# Designing a minibinder for DNA polymerase III subunit chi

A phenylalanine sits on a loop of DNA polymerase III subunit chi from Pacificimonas, offering its ring to a binding partner. Nearby lie a tryptophan, a proline and a rim of mostly acidic side chains. This patch is the target of a 70-residue helical minibinder. All structures and binding outcomes here are computed, and none has been checked by experiment.

Target sequence: MDVGFYHCTRSSPETVVPQLAEKAMAANYRLLVRVAGPEEAGRLDELLWNYRADSFLPHGVAGVGDEDARQPLLISTDFSPVNDATLAISMSQGLPFGEAKFDRVLLLFDGSDEEETRRARGHWRAVAEREDVSRTYWQQMERGWSKSA

Starting binder: FMEEVQKVIKEILEQEEFHKKLEKNEGEFTEEVENYILEFLKKKGVKNPKVIEDVLLYLLTYSRHIKRKQ

Co-folded model of the target and the binder:
């Protein structure tokens, strides 16, 4: 499992998700985007609808309709890959250890928030102790991301 | 594959007839709306089941989203 740590310093983690999701879907991943609760799910859903005029990102919110299993991108409050997701995006500081198997996880954290940064550093160290996990670190730039580890 | 899905979705959303059928059905993604989309895809020669599925899913959730904003 590959875990990418995305240090958000120029915008909130939530506002970064559509760009990363579009790239991952273009690379043929099925996605799960983990959010903390229903309010966060609603905000992210709105961001995906308004991301770009011609993005047309097929997505759903878990529990809203009957089509969760069919969605190529599913916004969810847990790591259950009901849509057969192979890539997860997390913003709640959580990693899916012992819950589900993903090929790739993107962990986004707010660099201006000391608590989020501390939690992300904790996850960074914990991942290093696992032989089945590789990690990368991405620094937010004015445009795009720079790999720093 | 994702580019094909996005291209086809754009073409359907540009069709005045799609919006008229959706309005006729009070914004609901009914069998009538779905059949219109399926016939549109057939005429365009779209055969890949995965592309068809993603187009239908997008337009289903699109109709729900548009109705919610009213």
């Amino acid at each position: 499992m590959d875990v990418g740590f995305y240090h958000c310093t120029r915008s909130s983690p939530e506002t970064v998700v559509p760009q990363l999701a579009e790239k991952a879907m273009a690379a043929n991943y099925r996605l799960l985007v983990r959010v903390a609760g229903p309010e966060e799910a609603g905000r992210l859903d709105e961001l995906l609808w308004n991301y770009r005029a011609d993005s047309f990102l097929p997505h759903g919110v878990a529990g809203v309709g009957d089509e969760d299993a069919r969605q190529p991108l599913l916004i969810s409050t847990d790591f259950s890959p009901v849509n057969d997701a192979t890539l997860a995006i997390s913003m709640s500081q959580g990693l899916p250890f012992g819950e589900a198997k993903f090929d790739r996880v993107l962990l986004l954290f707010d660099g201006s928030d000391e608590e989020e940064t501390r939690r992300a550093r904790g996850h960074w160290r914990a991942v290093a102790e696992r032989e089945d996990v590789s990690r990368t670190y991405w620094q937010q730039m004015e445009r795009g991301w720079s790999k720093s580890a | 594959f994702m580019e094909e899905v996005q291209k086809v979705i754009k073409e359907i959303l540009e069709q005045e007839e799609f919006h008229k059928k959706l309005e006729k059905n009070e914004g609901e993604f009914t069998e009538e709306v779905e059949n219109y989309i399926l016939e549109f895809l057939k005429k365009k020669g779209v055969k890949n089941p995965k592309v068809i599925e993603d187009v239908l899913l997008y337009l289903l959730t699109y109709s729900r989203h548009i109705k919610r904003k009213q």

Binder helix 1 gathers Q6, I9, K10 and L13 around that phenylalanine, target F56, while helix 4 runs across target W49 and the charged rim. Each mutant is made from and compared with the parent, the best design so far.

## The face of helix 4

E53D+D54N+R64E is predicted to impair binding severely. In the parent, binder E53 forms a salt bridge with target R70, binder R64 forms one with target E67, and binder D54 only grazes target P58 and P72. The mutant has no reliable placement on the target. Shortening E53 may put its partner out of reach, and reversing the charge of R64 probably brings repulsion, but the effects cannot be separated.

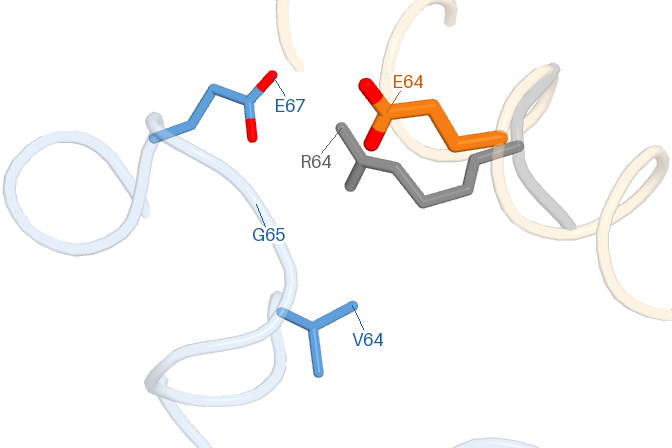
R64E beside target V64, G65 and E67, with the old side chain in gray, the new one in orange and target residues in blue. In every panel, a dashed line is a polar contact in that particular model; only those that persist from model to model count as bonds in the text.

Y58Q+Y62I+H65L is computed to be highly unfavorable. Binder Y58 normally nestles among target W49, F56, L57 and P58, while binder Y62 and H65 lean on the same tryptophan. With these rings gone, no clear binding mode emerges, suggesting that flat side chains suit this surface.

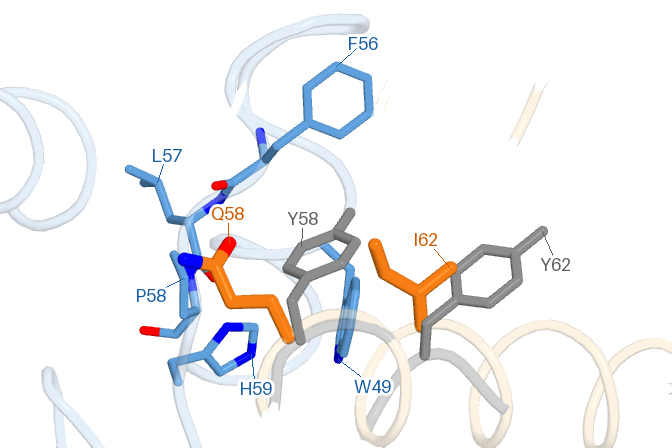
Y58Q and Y62I, overlaid on the parent's pose, with target W49, F56, L57 and P58.

Y58D alone is predicted to be strongly deleterious. A short, charged side chain replaces the ring that covers target W49 and the F56 loop, and the complex becomes uncertain. Aspartate probably leaves a gap and is costly to bury among nonpolar groups.

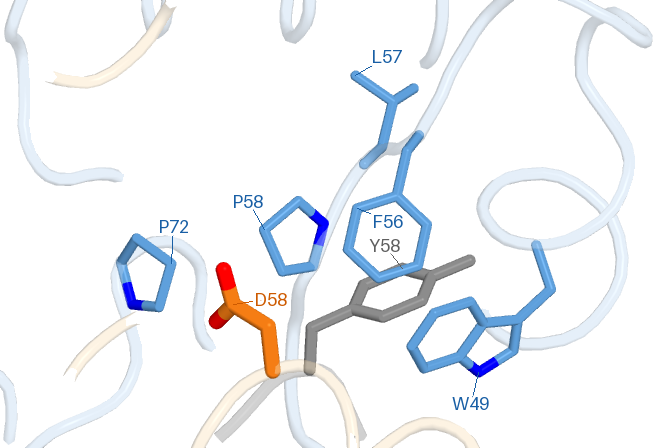
Y58D among target W49, F56, L57 and P58.

## Helix 1 along the target loop

Q6M is predicted to impair binding. Binder Q6 touches target S55 and F56 and hydrogen-bonds to the S55 backbone. Methionine has similar reach but cannot donate such a bond, which may be why the mutant finds no dependable orientation. The starting design remains the parent.

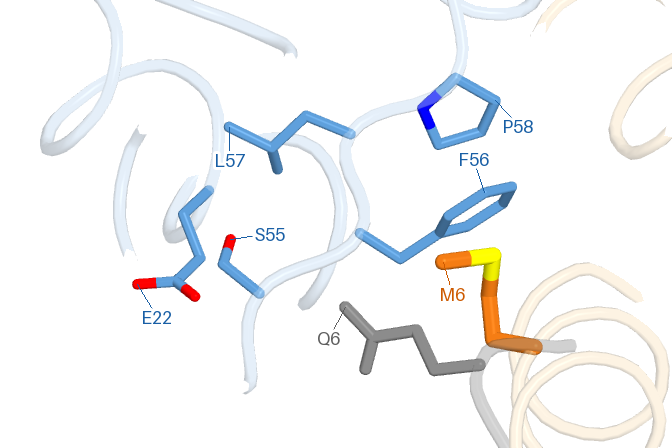
Q6M near target S55, F56 and L57.

M2F is predicted to improve binding. The binder's methionine rests on target M25, L57 and P58. Phenylalanine keeps M25 and L57, leaves P58 and reaches E22 and A26 on a target helix, where its broad ring plausibly fits more fully. This mutant becomes the parent.

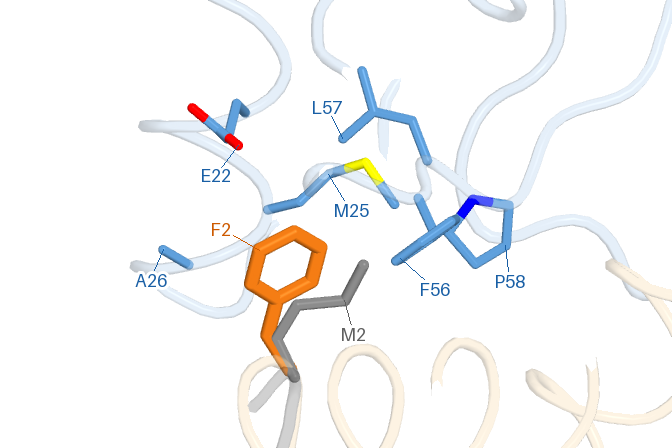
M2F with target E22, M25, A26, L57 and P58.

## Helix 4 between target W49 and R70

L57D is computed to be very unfavorable. Binder L57 lies against target E67, R70 and Q71, and with aspartate there the binder cannot be placed with confidence. These polar neighbors have carbon-rich stems that leucine can cover. Aspartate likely loses that packing and repels target E67.

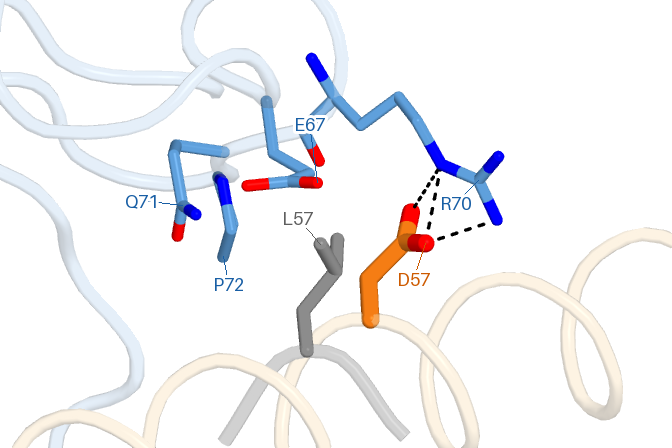
Binder L57D next to target E67, R70 and Q71.

P49E+H65Y is predicted to be deleterious. Binder position 49 makes no lasting target contact as either residue. At binder position 65, tyrosine keeps histidine's contact with target W49, adds packing on E46 and hydrogen-bonds to E46 and N50. Those gains do not explain the decline, and the pair is dropped.

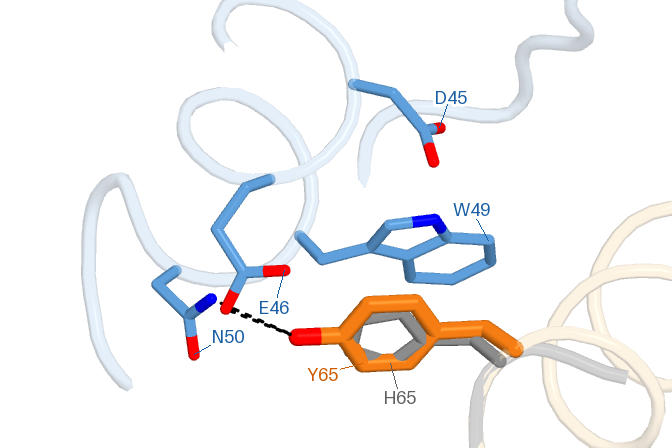
H65Y facing target E46, W49 and N50.

Y58H+R64M is predicted to impair binding greatly. Histidine offers a smaller, more polar ring to target W49 and the F56 loop, and methionine cannot keep the salt bridge to target E67. Either loss could account for the lack of a well-defined complex.

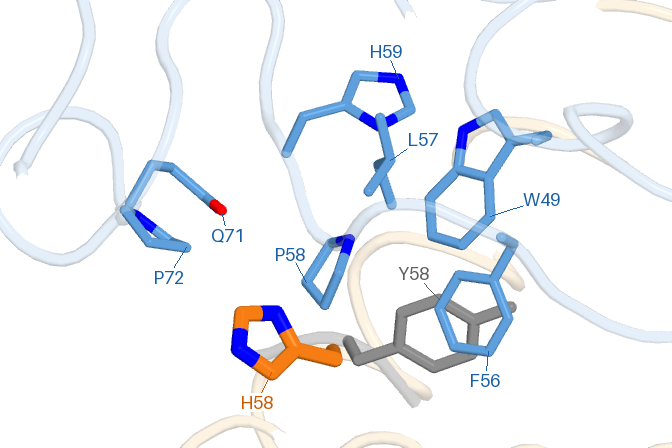
Y58H surrounded by target W49, F56, L57 and P58.

L13F+Y58I+H65A is computed to be strongly unfavorable. Binder F13 still meets target F56, and binder A65 still meets target W49. Binder I58 retains target W49, F56 and P58 but loses L57. Helix 1 contacts also shift: binder F2 trades target E22, A26 and L57 for P58, and binder K10 gains packing and a backbone hydrogen bond with target D54. The altered side-chain sizes may seat the binder less well.

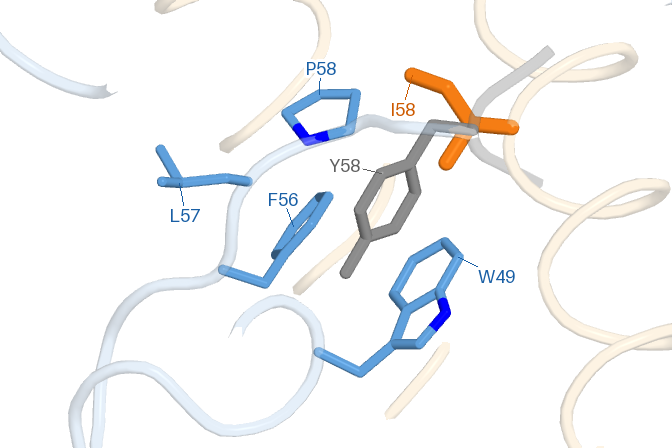
Y58I with target W49, F56, L57 and P58.

## The acidic rim and its neighbors

F1M+T61E is predicted to be beneficial. Binder position 1, at the chain's tip, has no steady target partner before or after. On helix 4, binder E61 keeps threonine's contact with target W49 and adds a hydrogen bond to target Q71, though it approaches the like charge of target E67. The bond may outweigh the repulsion, but neither substitution is tested alone. Both pass into the new parent.

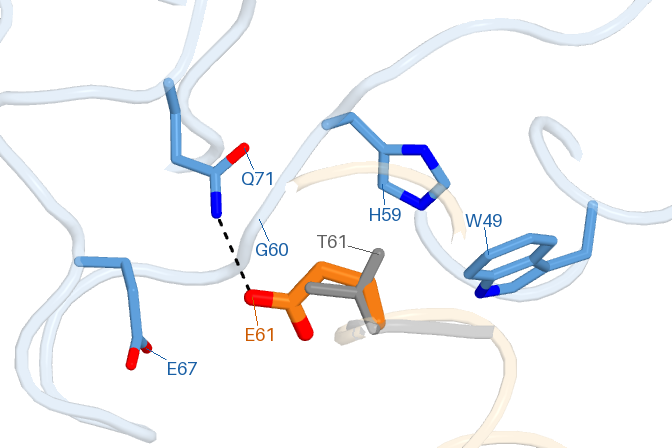
T61E near target W49, E67 and Q71.

L60K+H65Y is computed to be unfavorable. Binder K60 preserves leucine's packing on target E67 and adds a salt bridge to it, and binder Y65 again hydrogen-bonds to target E46 and N50. Binder L57, however, loses target Q71. The contacts give no clear explanation, although exposed salt bridges often earn little because water competes for both charges.

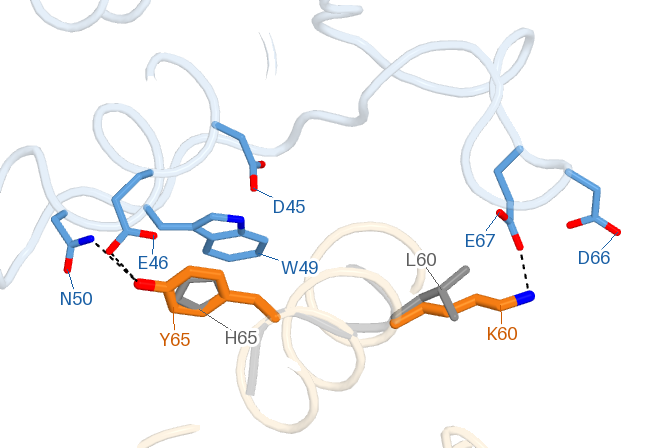
H65Y and L60K opposite target E46, W49, N50 and E67.

Q6D+H65Y is predicted to be highly deleterious. In this parent, binder Q6 hydrogen-bonds to the backbone of target F56, and binder H65 rests on target W49. The mutant yields no trustworthy pose. A plausible cause is aspartate, which is shorter than glutamine and lacks its amide donor.

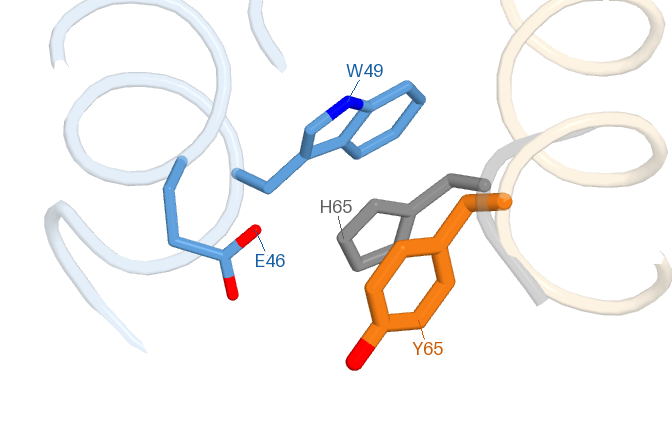
H65Y, superimposed on the parent's pose, beside target E46 and W49.

L57K+Y62R is predicted to impair binding sharply. Both substitutions put flexible, charged groups at packing positions, binder 57 against target E67 and R70, and binder 62 against target W49. The binding mode is left unresolved, perhaps because lysine repels target R70 or arginine fits the tryptophan poorly. The parent is unchanged.

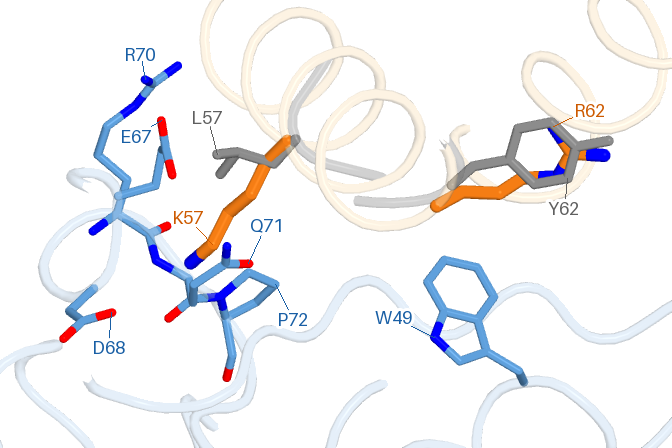
Binder L57K and Y62R, laid over the parent's pose, with target W49, E67, R70 and Q71.

## Around target E46, N50 and P58

K50E+D54I+H65Y is computed to be favorable. Binder position 50 has no persistent target contact either way. Binder 54 switches from an aspartate against target P72 to an isoleucine against target P58, a natural nonpolar match. Binder Y65 keeps target W49 and adds its hydrogen bonds to E46 and N50. Meanwhile, binder F2 loses target L57, and binder L57 loses target Q71.

Since H65Y also appears in mutants that fare worse, its companions seem to matter, with I54 a likely contributor here. All three substitutions are carried forward.

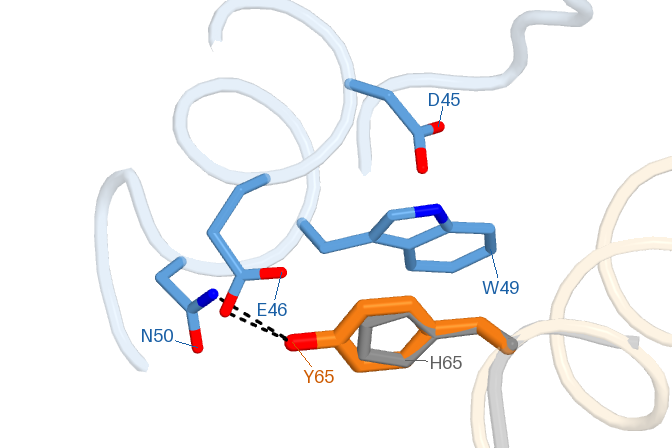
H65Y alongside target D45, E46, W49 and N50.

Q6M+E61D+Y65K is predicted to be severely deleterious. Binder M6 still touches target F56 but gives up the backbone hydrogen bond, while binder D61 keeps glutamate's contacts. Binder K65 stays on target W49 and swaps tyrosine's hydrogen bonds for a salt bridge to target E46. Elsewhere, binder R68 loses its salt bridge to target D45, binder L60 leaves target E67, and binder F2 trades target E22 for P58. The new charge pair apparently cannot repay these losses.

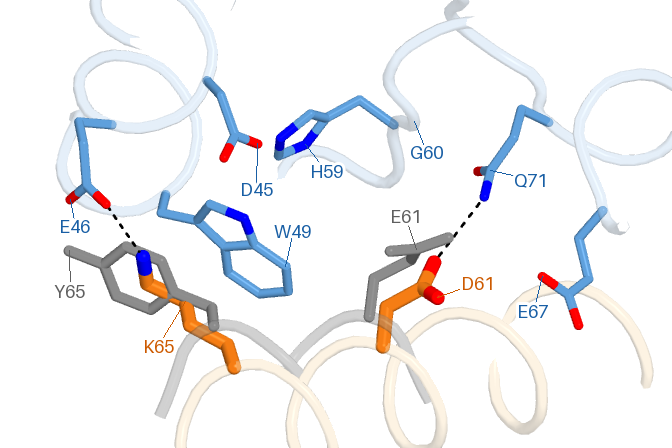
E61D and Y65K with target E46, W49, E67 and Q71.

K10I+Y65F is predicted to impair binding substantially. The long side chain of binder K10 lies against target F56, a contact that the shorter, branched isoleucine fails to hold. Binder F65 keeps target W49 but, lacking a hydroxyl, no longer engages target E46 and N50. Both losses may contribute, and the parent stands.

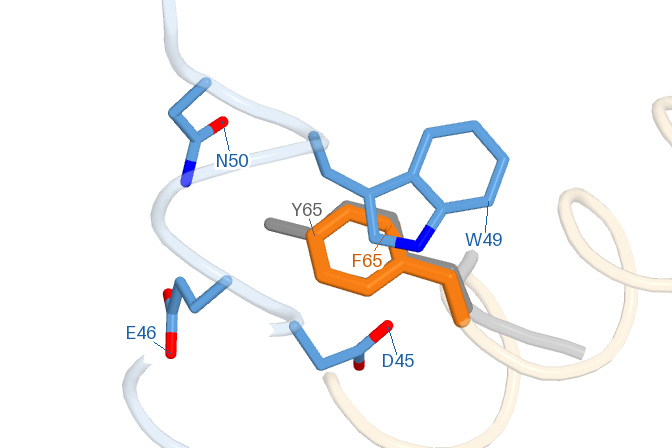
Y65F near target E46, W49 and N50.

## The interface as a whole

The best design carries F1M+M2F+K50E+D54I+T61E+H65Y. It is predicted to bind far better than the starting design, with a confidently modelled interface.

Final binder: MFEEVQKVIKEILEQEEFHKKLEKNEGEFTEEVENYILEFLKKKGVKNPEVIEIVLLYLLEYSRYIKRKQ

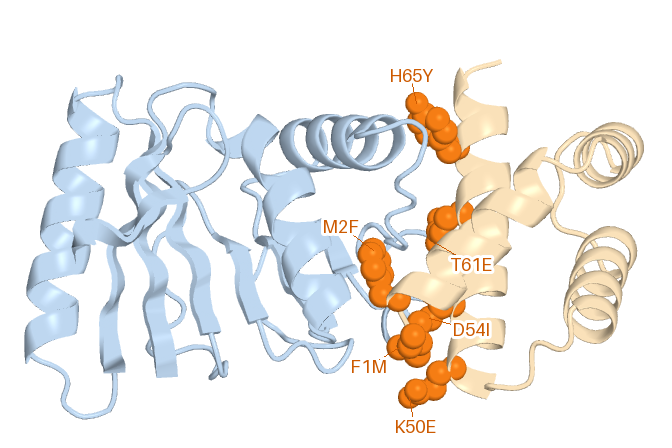
The final complex, with the target in pale blue, the binder in pale orange and side chains that differ from the start as orange spheres.

The predictions favor a binder that covers target W49, F56 and P58 with aromatic and nonpolar surface. Binder Y58 is central: every mutant replacing it fares much worse, though only Y58D isolates the position. Around target F56, the favored binder keeps I9, L13, a long side chain at 10 and a glutamine at 6 to hydrogen-bond with the loop backbone. Phenylalanine at binder position 2 is the only gain traced to a single substitution.

On binder helix 4, the evidence comes mostly from combined substitutions. It favors nonpolar I54 and L57, aromatic Y62, E61 reaching target Q71, and Y65 with its ring on target W49 and its hydroxyl toward E46 and N50. Binder E53, R64, R68 and K69 complement target R70, E67, D45 and E46, respectively.

The predictions argue against charge at binder 57 or 58, smaller side chains at 58, losing the amide at 6, and disturbing the rim's existing salt bridges. An added polar contact is not enough to ensure better predicted binding, so each needs to be judged with the packing around it.